Designing a minibinder against a PIN-family toxin from Myxococcota

The starting design is a 79-residue helical minibinder that rests its second and third helices against the PIN-family toxin component of a Myxococcota toxin-antitoxin system. The target sequence may represent just one domain of that protein.

Target: MLVVLDTSVLVAAWRSRLGASFELIRLLRAGRFEIAVSVPLVVEYESALLRNMSPGQRPSHVTAFVDYLCRVAHKQDVFFLWRPVLNDPNDDMVVELAMASRASAIITHNLRDFVPAAGLGVRVLAPAQFLLHLQGR

Starting binder: MSLEELRRRYREIKGEWERLRPYLSPEDAEFVQEVLEEIEELFEEGGSRLTRNAIRDDIAYLELKAKQQKKKIAEERRR

Predicted structure:
Amino acid sequence: MLVVLDTSVLVAAWRSRLGASFELIRLLRAGRFEIAVSVPLVVEYESALLRNMSPGQRPSHVTAFVDYLCRVAHKQDVFFLWRPVLNDPNDDMVVELAMASRASAIITHNLRDFVPAAGLGVRVLAPAQFLLHLQGR
Amino acid sequence: MSLEELRRRYREIKGEWERLRPYLSPEDAEFVQEVLEEIEELFEEGGSRLTRNAIRDDIAYLELKAKQQKKKIAEERRR
């Protein structure tokens, strides 16, 4: 199953290793689902994680993690000129990626920001909702 | 989700895990306690959106695990 992880999921996983977003990263490493990325999204991932490091974390930890994501992800070129669909242009690039890669869902903590994506045929799930889906075969 | 709504969900799931406690192994009880303590610490950090996302993740994970635990108990009672 191919999904797009919104940056909010990665930031939450970096703040808490006992929650649903961190468990999703563990399952990604175990090969239980696949992710798509684009160049703009990878740039945002690294930037957001660097801005949100906890004490004891170093920039090299972020770089290694982002390098890992790039190695395992489906790398999708996105060349579409999109009119703004959402309130935040950074969210528009996530929707564009999901459509171009034919991802099954966008996983995000910001469900309300992605409500218009449902009109484009893209499912939007919270991390715990996606965990339930992965476990409820 | 507002901080007030998260506090309500937290109180509910904490109460649910207290009722489930007799069915837990020592290891499972310790894990649940660690998550509950992390949630308390996150509430003390304040109500930023990033902090609320982490609280939501922890609460939702406890809610998922409680659902699984209740299913396990129901299966054991059928035997």
């Amino acid at each position: 199953m191919l999904v797009v992880l919104d940056t909010s999921v990665l930031v939450a996983a970096w703040r808490s290793r006992l929650g649903a977003s961190f468990e999703l990263i563990r399952l990604l490493r175990a090969g239980r689902f696949e992710i798509a990325v684009s160049v703009p999204l990878v740039v945002e991932y690294e930037s957001a994680l660097l801005r949100n490091m906890s004490p004891g974390q170093r920039p090299s930890h972020v770089t290694a993690f982002v390098d890992y994501l790039c190695r395992v992800a489906h790398k999708q070129d996105v060349f579409f000129l999109w009119r703004p669909v959402l309130n935040d242009p950074n969210d528009d690039m996530v929707v564009e990626l999901a459509m171009a890669s034919r991802a099954s869902a966008i996983i995000t903590h910001n469900l309300r920001d992605f409500v218009p994506a449902a009109g484009l045929g893209v499912r939007v799930l919270a991390p715990a909702q996606f965990l339930l889906h992965l476990q409820g075969r | 989700m507002s901080l007030e709504e998260l506090r309500r969900r937290y109180r509910e799931i904490k109460g649910e895990w207290e009722r489930l406690r007799p069915y837990l192994s020592p290891e499972d009880a310790e894990f649940v306690q660690e998550v509950l303590e992390e949630i308390e610490e996150l509430f003390e950090e304040g109500g930023s959106r990033l902090t609320r996302n982490a609280i939501r993740d922890d609460i939702a994970y406890l809610e998922l695990k409680a659902k699984q635990q209740k299913k396990k108990i129901a299966e054991e009672r059928r035997r």

The binder's second helix lies beside target Arg15, Ser16 and Leu18. Its third runs past target Gly19 to Ser21, His109 and Asn110, and on to Leu131, Leu132 and Gln135. All structures and binding outcomes here are computational estimates, and none has been measured. Each candidate is made from, and compared with, the best design so far, called the parent.

We begin with alanine in place of binder Val35, which packs against target Leu18. The variant is predicted to bind much more tightly and becomes the parent. Ala35 still touches Leu18. A smaller side chain may let the helix settle closer, though the contacts alone do not explain so large a gain.

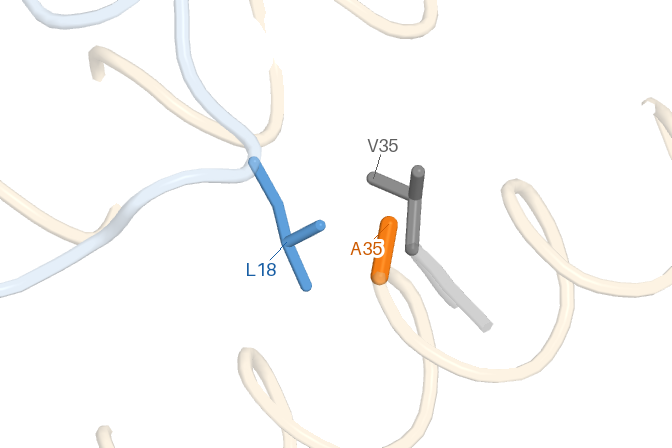
Alanine in place of binder Val35 beside target Leu18, with the old side chain gray, the new one orange and target residues blue. Dashes in these pictures mark polar contacts in a single prediction; the text counts only contacts that most of the models share.

Next comes glutamate in place of binder Leu64, which lies against target Leu131 and Leu132. The substitution renders the binder far less potent in the prediction and is dropped. No reliable bound arrangement emerges, so there are no new contacts to read. Pressing a charge against leucines probably costs it water without supplying a polar partner.

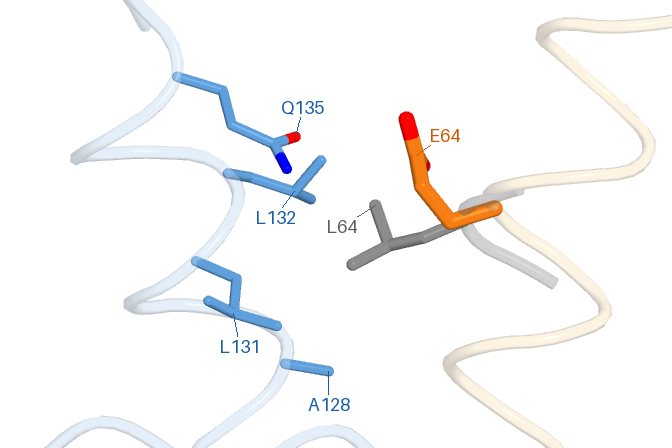
Glutamate in place of binder Leu64, with target Ala128, Leu131, Leu132 and Gln135.

Now take phenylalanine in place of binder Leu42, which only grazes target Arg15. This is expected to leave the binder about as able to bind, and the parent stays. Phe42 finds no consistent partner. Binder Glu45 and Thr51 lose their bonds to Arg15, while new contacts form with target Arg15, Ser16 and Leu18, so gains and losses may cancel.

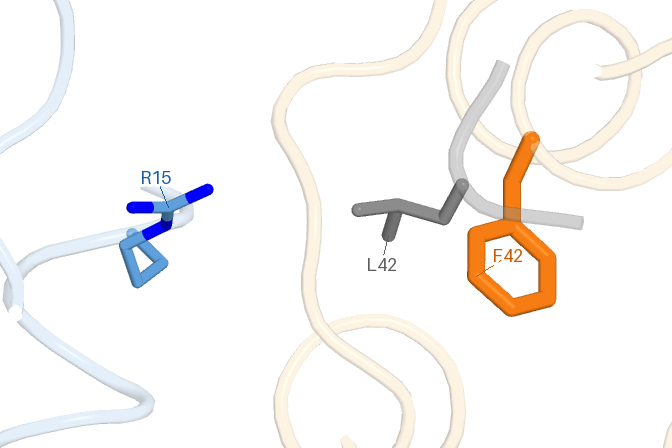
Phenylalanine in place of binder Leu42, near target Arg15.

Another candidate has aspartate in place of binder Leu50, which packs on target Val11, and leucine in place of binder Gln68, which hydrogen-bonds to target Gln135. The model indicates improved binding, and both substitutions pass into the parent. Asp50 keeps the Val11 contact, meets target Arg15 and hydrogen-bonds to target Asn52, while Leu68 hardly reaches Gln135. Binder Asp57 also gains packing on target Ala12. An acid plausibly suits the polar surroundings of position 50, but neither change is tested alone.

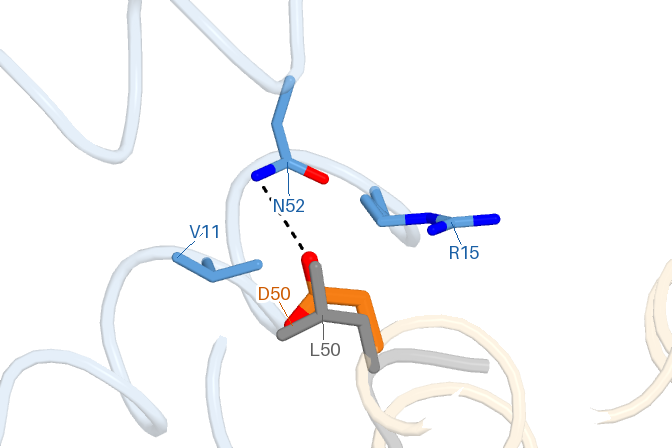
Aspartate in place of binder Leu50, with target Val11, Arg15 and Asn52.

Consider glutamine in place of binder Arg49 together with valine in place of binder Arg56. The former arginine hydrogen-bonds to target Asn110 and forms a salt bridge with target Asp113, while the latter brushes target His109. Variant and parent are predicted to bind about equally, so the parent stands. Gln49 has no lasting contact, and Val56 packs on His109. Either the lost bonds are worth little, as is common for exposed charges, or the new packing compensates.

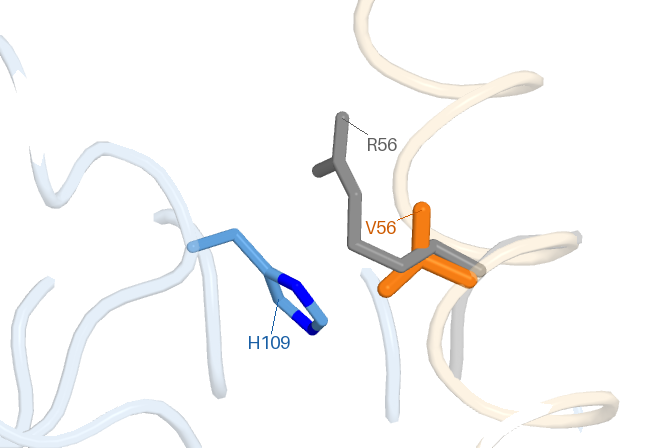
Valine in place of binder Arg56, beside target His109.

We turn to glutamate in place of binder Tyr61, whose ring covers target Gly19, Ala20, Glu23 and Leu131. This makes the modelled binder much less potent and is discarded. Glu61 packs only on Gly19 and brings its negative charge close to that of Glu23. Binder Asp57 also loses contacts with target Ala12 and Ala20. Lost packing and repulsion probably both contribute.

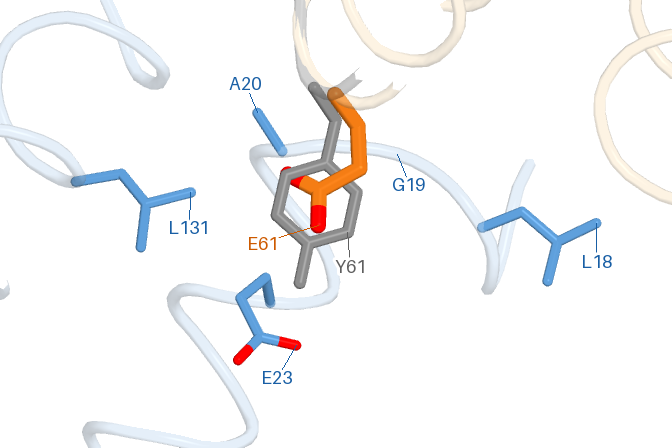
Glutamate in place of binder Tyr61, with target Leu18, Gly19, Ala20, Glu23 and Leu131.

The next candidate puts glutamate in place of both binder Asp57 and binder Ala60. Asp57 nestles among target Ala12, Gly19, Ala20, Ser21 and His109, hydrogen-bonding to Ala20, Ser21 and His109, whereas Ala60 skims target Ala128. The pair is expected to leave the binder far less able to bind and is set aside. The complex cannot be modelled with confidence. Glutamate keeps aspartate's charge but is a carbon longer, which may be too much for so snug a site, although the change at position 60 could share the blame.

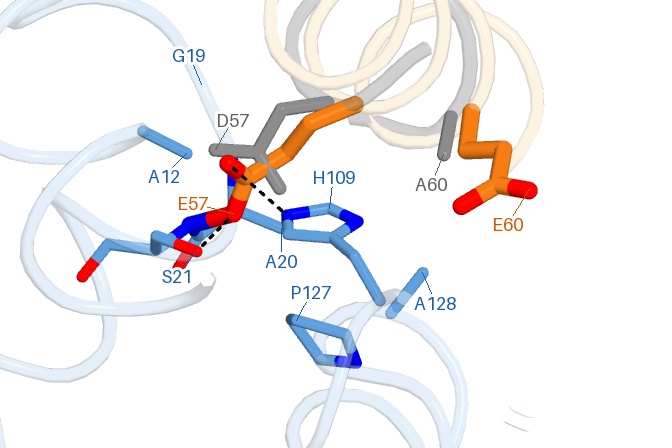
Glutamate in place of binder Asp57 and Ala60, with target Ala12, Gly19, Ala20, Ser21, His109, Pro127 and Ala128.

Now we have tryptophan in place of binder Phe31, which rests on target Leu18, and leucine in place of binder Ala60, at the edge of target Ala128. The model reports severely impaired binding, and neither is kept. Trp31 still packs on Leu18, and Leu60 packs on Ala128, so the contacts offer no clear explanation. Both side chains grow, and either might crowd the interface.

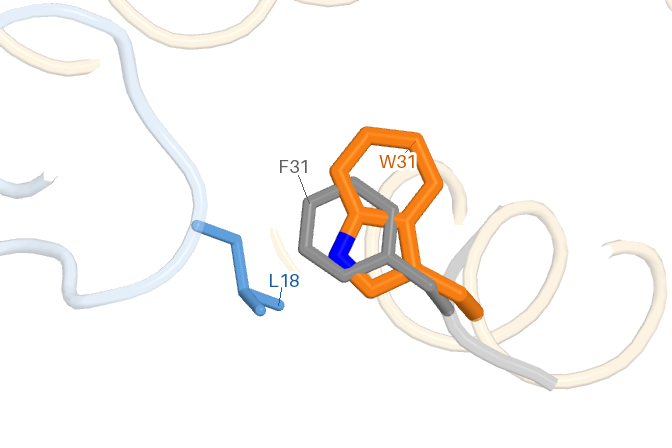
Tryptophan in place of binder Phe31, beside target Leu18.

Next is glutamine in place of binder Asp50, with lysine in place of binder Asn53. Asp50 touches target Val11, Arg15 and Asn52, and Asn53 lies against target His109. Compared with the parent, this variant is predicted to bind much more weakly, and it goes no further. Gln50 keeps the hydrogen bond to Asn52 but loses the packing, while Lys53 stays on His109 and bonds to target Asn110. Together they make the binder more positive near target Arg15, which may be unfavorable.

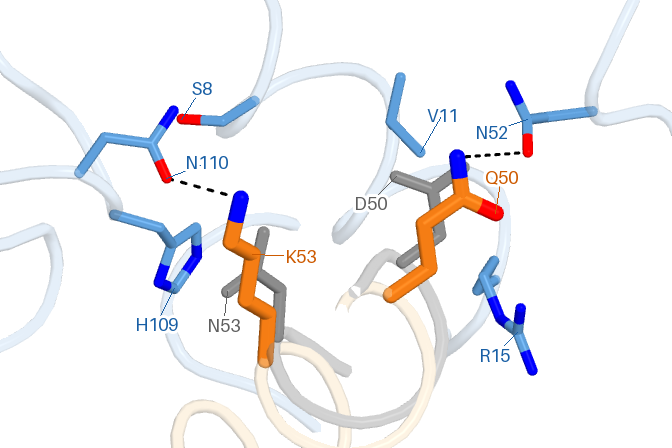
Glutamine in place of binder Asp50 and lysine in place of binder Asn53, with target Ser8, Val11, Arg15, Asn52, His109 and Asn110.

Take aspartate in place of binder Ala60, still just grazing target Ala128, and glutamate in place of binder Lys71, which has no regular target partner. These render the binder more potent by prediction, and both join the parent. Asp60 packs on Ala128, and Glu71 remains without a partner. Binder Arg56 now packs on target His109, while binder Asp50 loses its packing on target Arg15. A closer fit around position 60 or the more negative overall charge could be responsible, and the pair does not separate these.

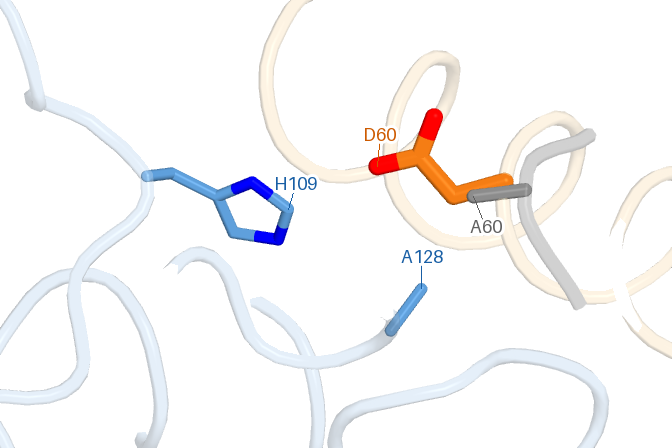
Aspartate in place of binder Ala60, with target His109 and Ala128.

We return to binder Tyr61, on target Gly19, Ala20, Glu23 and Leu131, with methionine in its place. The binder is expected to be less able to bind, so tyrosine stays. Met61 keeps the other partners but misses Leu131, and binder Asp57 again loses contacts with target Ala12 and Ala20. Methionine avoids glutamate's repulsion, which fits its milder penalty, but apparently neither spans this surface as the ring does.

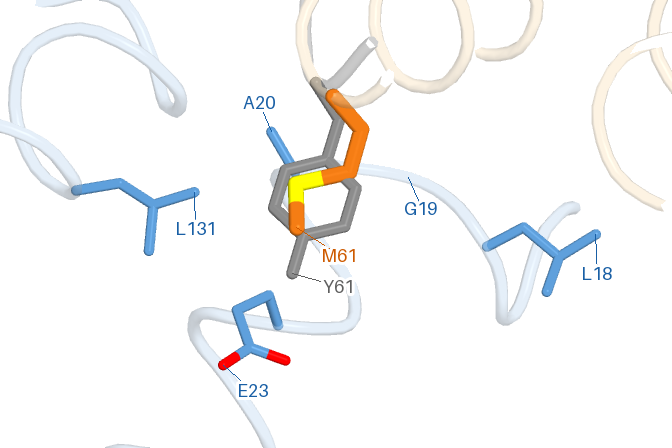
Methionine in place of binder Tyr61, with target Leu18, Gly19, Ala20, Glu23 and Leu131.

Another pairing is tyrosine in place of binder Phe31, on target Leu18, and phenylalanine in place of binder Asp58, which hydrogen-bonds to target Ser16 and the Gly19 backbone. The calculation gives impaired binding, and the parent is retained. Tyr31 keeps its packing and adds a hydrogen bond to the Leu18 backbone. Phe58 packs on Ser16, Leu18 and Gly19 but cannot make aspartate's bonds, and binder Ala35 and Glu38 lose contacts with that loop. The ring at 58 may be displacing its neighbors, though it is not tested alone.

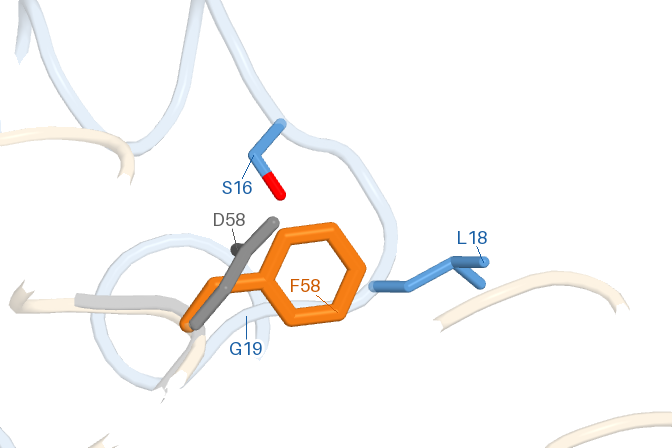
Phenylalanine in place of binder Asp58, with target Ser16, Leu18 and Gly19.

Now consider arginine in place of binder Glu34, which scarcely touches target Leu18. Variant and parent bind about the same in the model, and the substitution is not adopted. Arg34 is just as peripheral, which probably explains why reversing the charge matters so little.

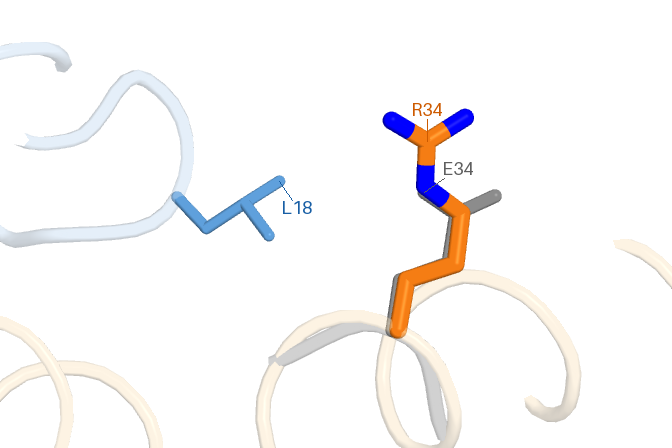
Arginine in place of binder Glu34, near target Leu18.

Next we have alanine in place of binder Asp57, with its network around target Ala12, Gly19, Ala20, Ser21 and His109. This is predicted to render the binder far less potent, and aspartate stays. Of that network, only the backbone-to-backbone hydrogen bond with Ala20 survives. Binder Asn53 gains a bond to target Asn110, while binder Arg56 stops packing on His109. This lone substitution shows how much the modelled interface depends on the aspartate side chain. Alanine lacks its bonding atoms, and glutamate probably misplaces them.

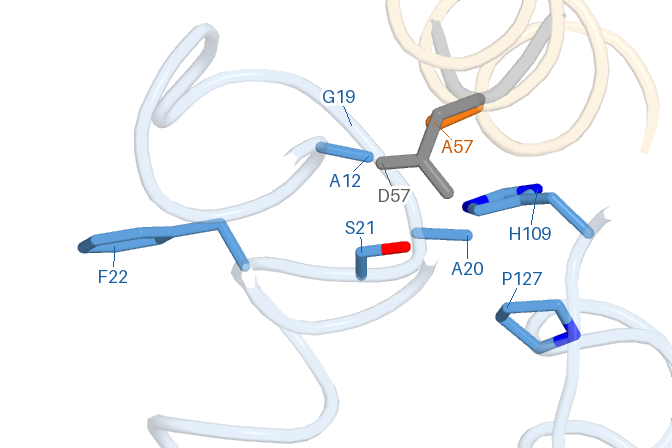
Alanine in place of binder Asp57, with target Ala12, Gly19, Ala20, Ser21, Phe22, His109 and Pro127.

Take lysine in place of binder Arg56, which packs on target His109 and hydrogen-bonds to its backbone. The binder is expected to remain about as able to bind, so the parent is unchanged. Lys56 only brushes His109 and target Ala126, and binder Lys67 comes near the like charge of target Arg137. As the valine candidate also suggests, arginine's contacts here seem dispensable.

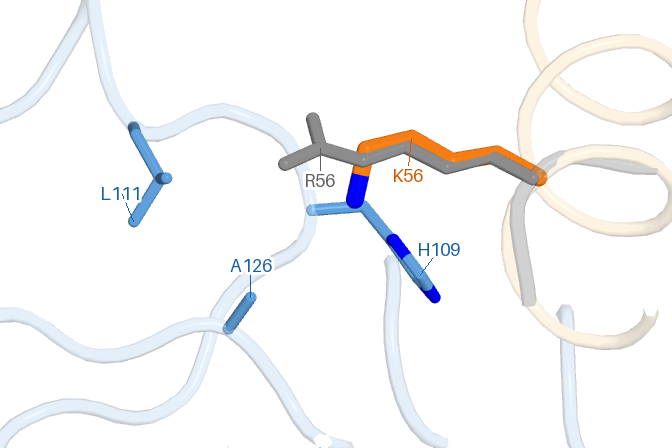
Lysine in place of binder Arg56, with target His109, Leu111 and Ala126.

Tyrosine in place of binder Phe31, on target Leu18, now appears with glutamate in place of binder Asp60, on target Ala128. The model shows essentially unaltered binding, and neither is carried forward. Tyr31 again packs on Leu18 and bonds to its backbone, while Glu60 lightly touches target His109, Ala126 and Ala128. Unless their effects cancel, both are tolerated, which points to the changes at 57 and 58 as the likelier causes of the losses in their earlier pairings.

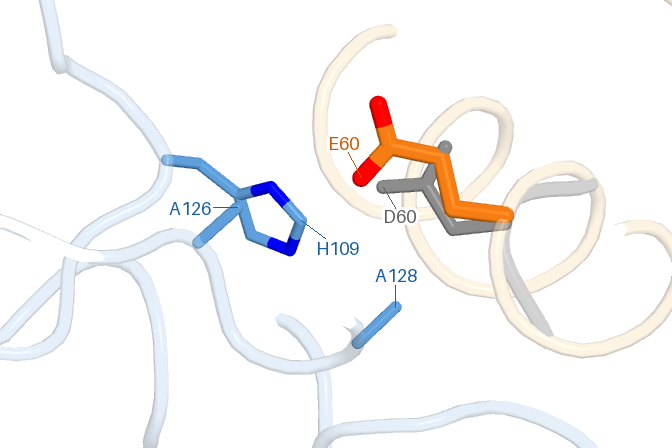
Glutamate in place of binder Asp60, with target His109, Ala126 and Ala128.

Consider glutamine in place of binder Glu38, which hydrogen-bonds to target Ser16 and packs on Ser16 and Leu18. The variant is predicted to bind much as the parent does, and glutamate is kept. Gln38 retains only the Leu18 contact, and binder Ala54 gains packing on target Arg15. The bond to Ser16 may be minor, or its loss may be offset.

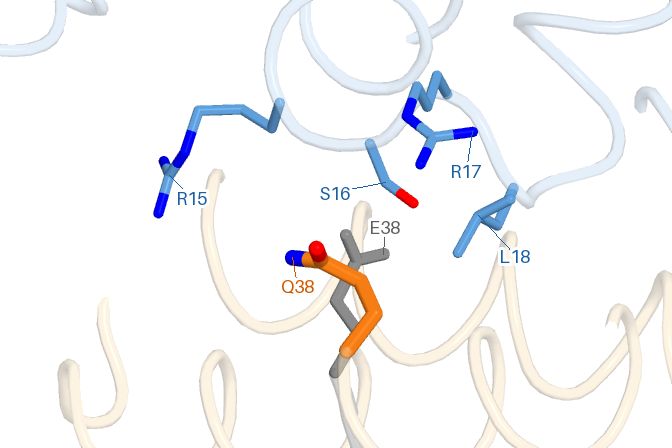
Glutamine in place of binder Glu38, with target Arg15, Ser16, Arg17 and Leu18.

The best design overall therefore carries Ala35, Asp50, Asp60, Leu68 and Glu71. Its interface is modelled with confidence, and it is predicted to bind far better than the starting design.

Final binder: MSLEELRRRYREIKGEWERLRPYLSPEDAEFVQEALEEIEELFEEGGSRDTRNAIRDDIDYLELKAKLQKEKIAEERRR

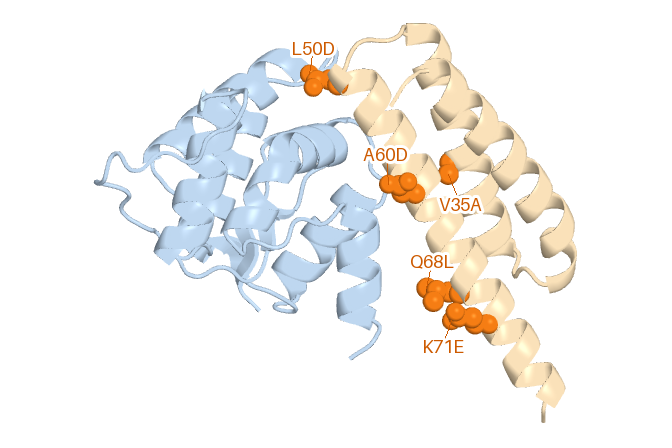
The whole final complex, with the target pale blue, the binder pale orange and the side chains that differ from the start as orange spheres.

The predictions favor a binder anchored by its third helix. They call for aspartate at binder position 57, bonding to target Ala20, Ser21 and His109, a broad aromatic side chain at 61 reaching from target Gly19 to Leu131, and a hydrophobic one at 64 against target Leu131 and Leu132. On the second helix, they prefer a small residue at 35 beside target Leu18. With less certainty, since the evidence comes from paired substitutions, they favor aspartate at binder positions 50 and 58, an acid at 60, and phenylalanine or tyrosine at 31. Binder positions 34, 38, 42, 49 and 56 appear tolerant of the changes tried. The things to avoid are negative charge facing target Glu23 or the Leu131 and Leu132 patch, shortening or probably lengthening binder Asp57, and, more tentatively, extra bulk against the target loop from Ser16 to Gly19.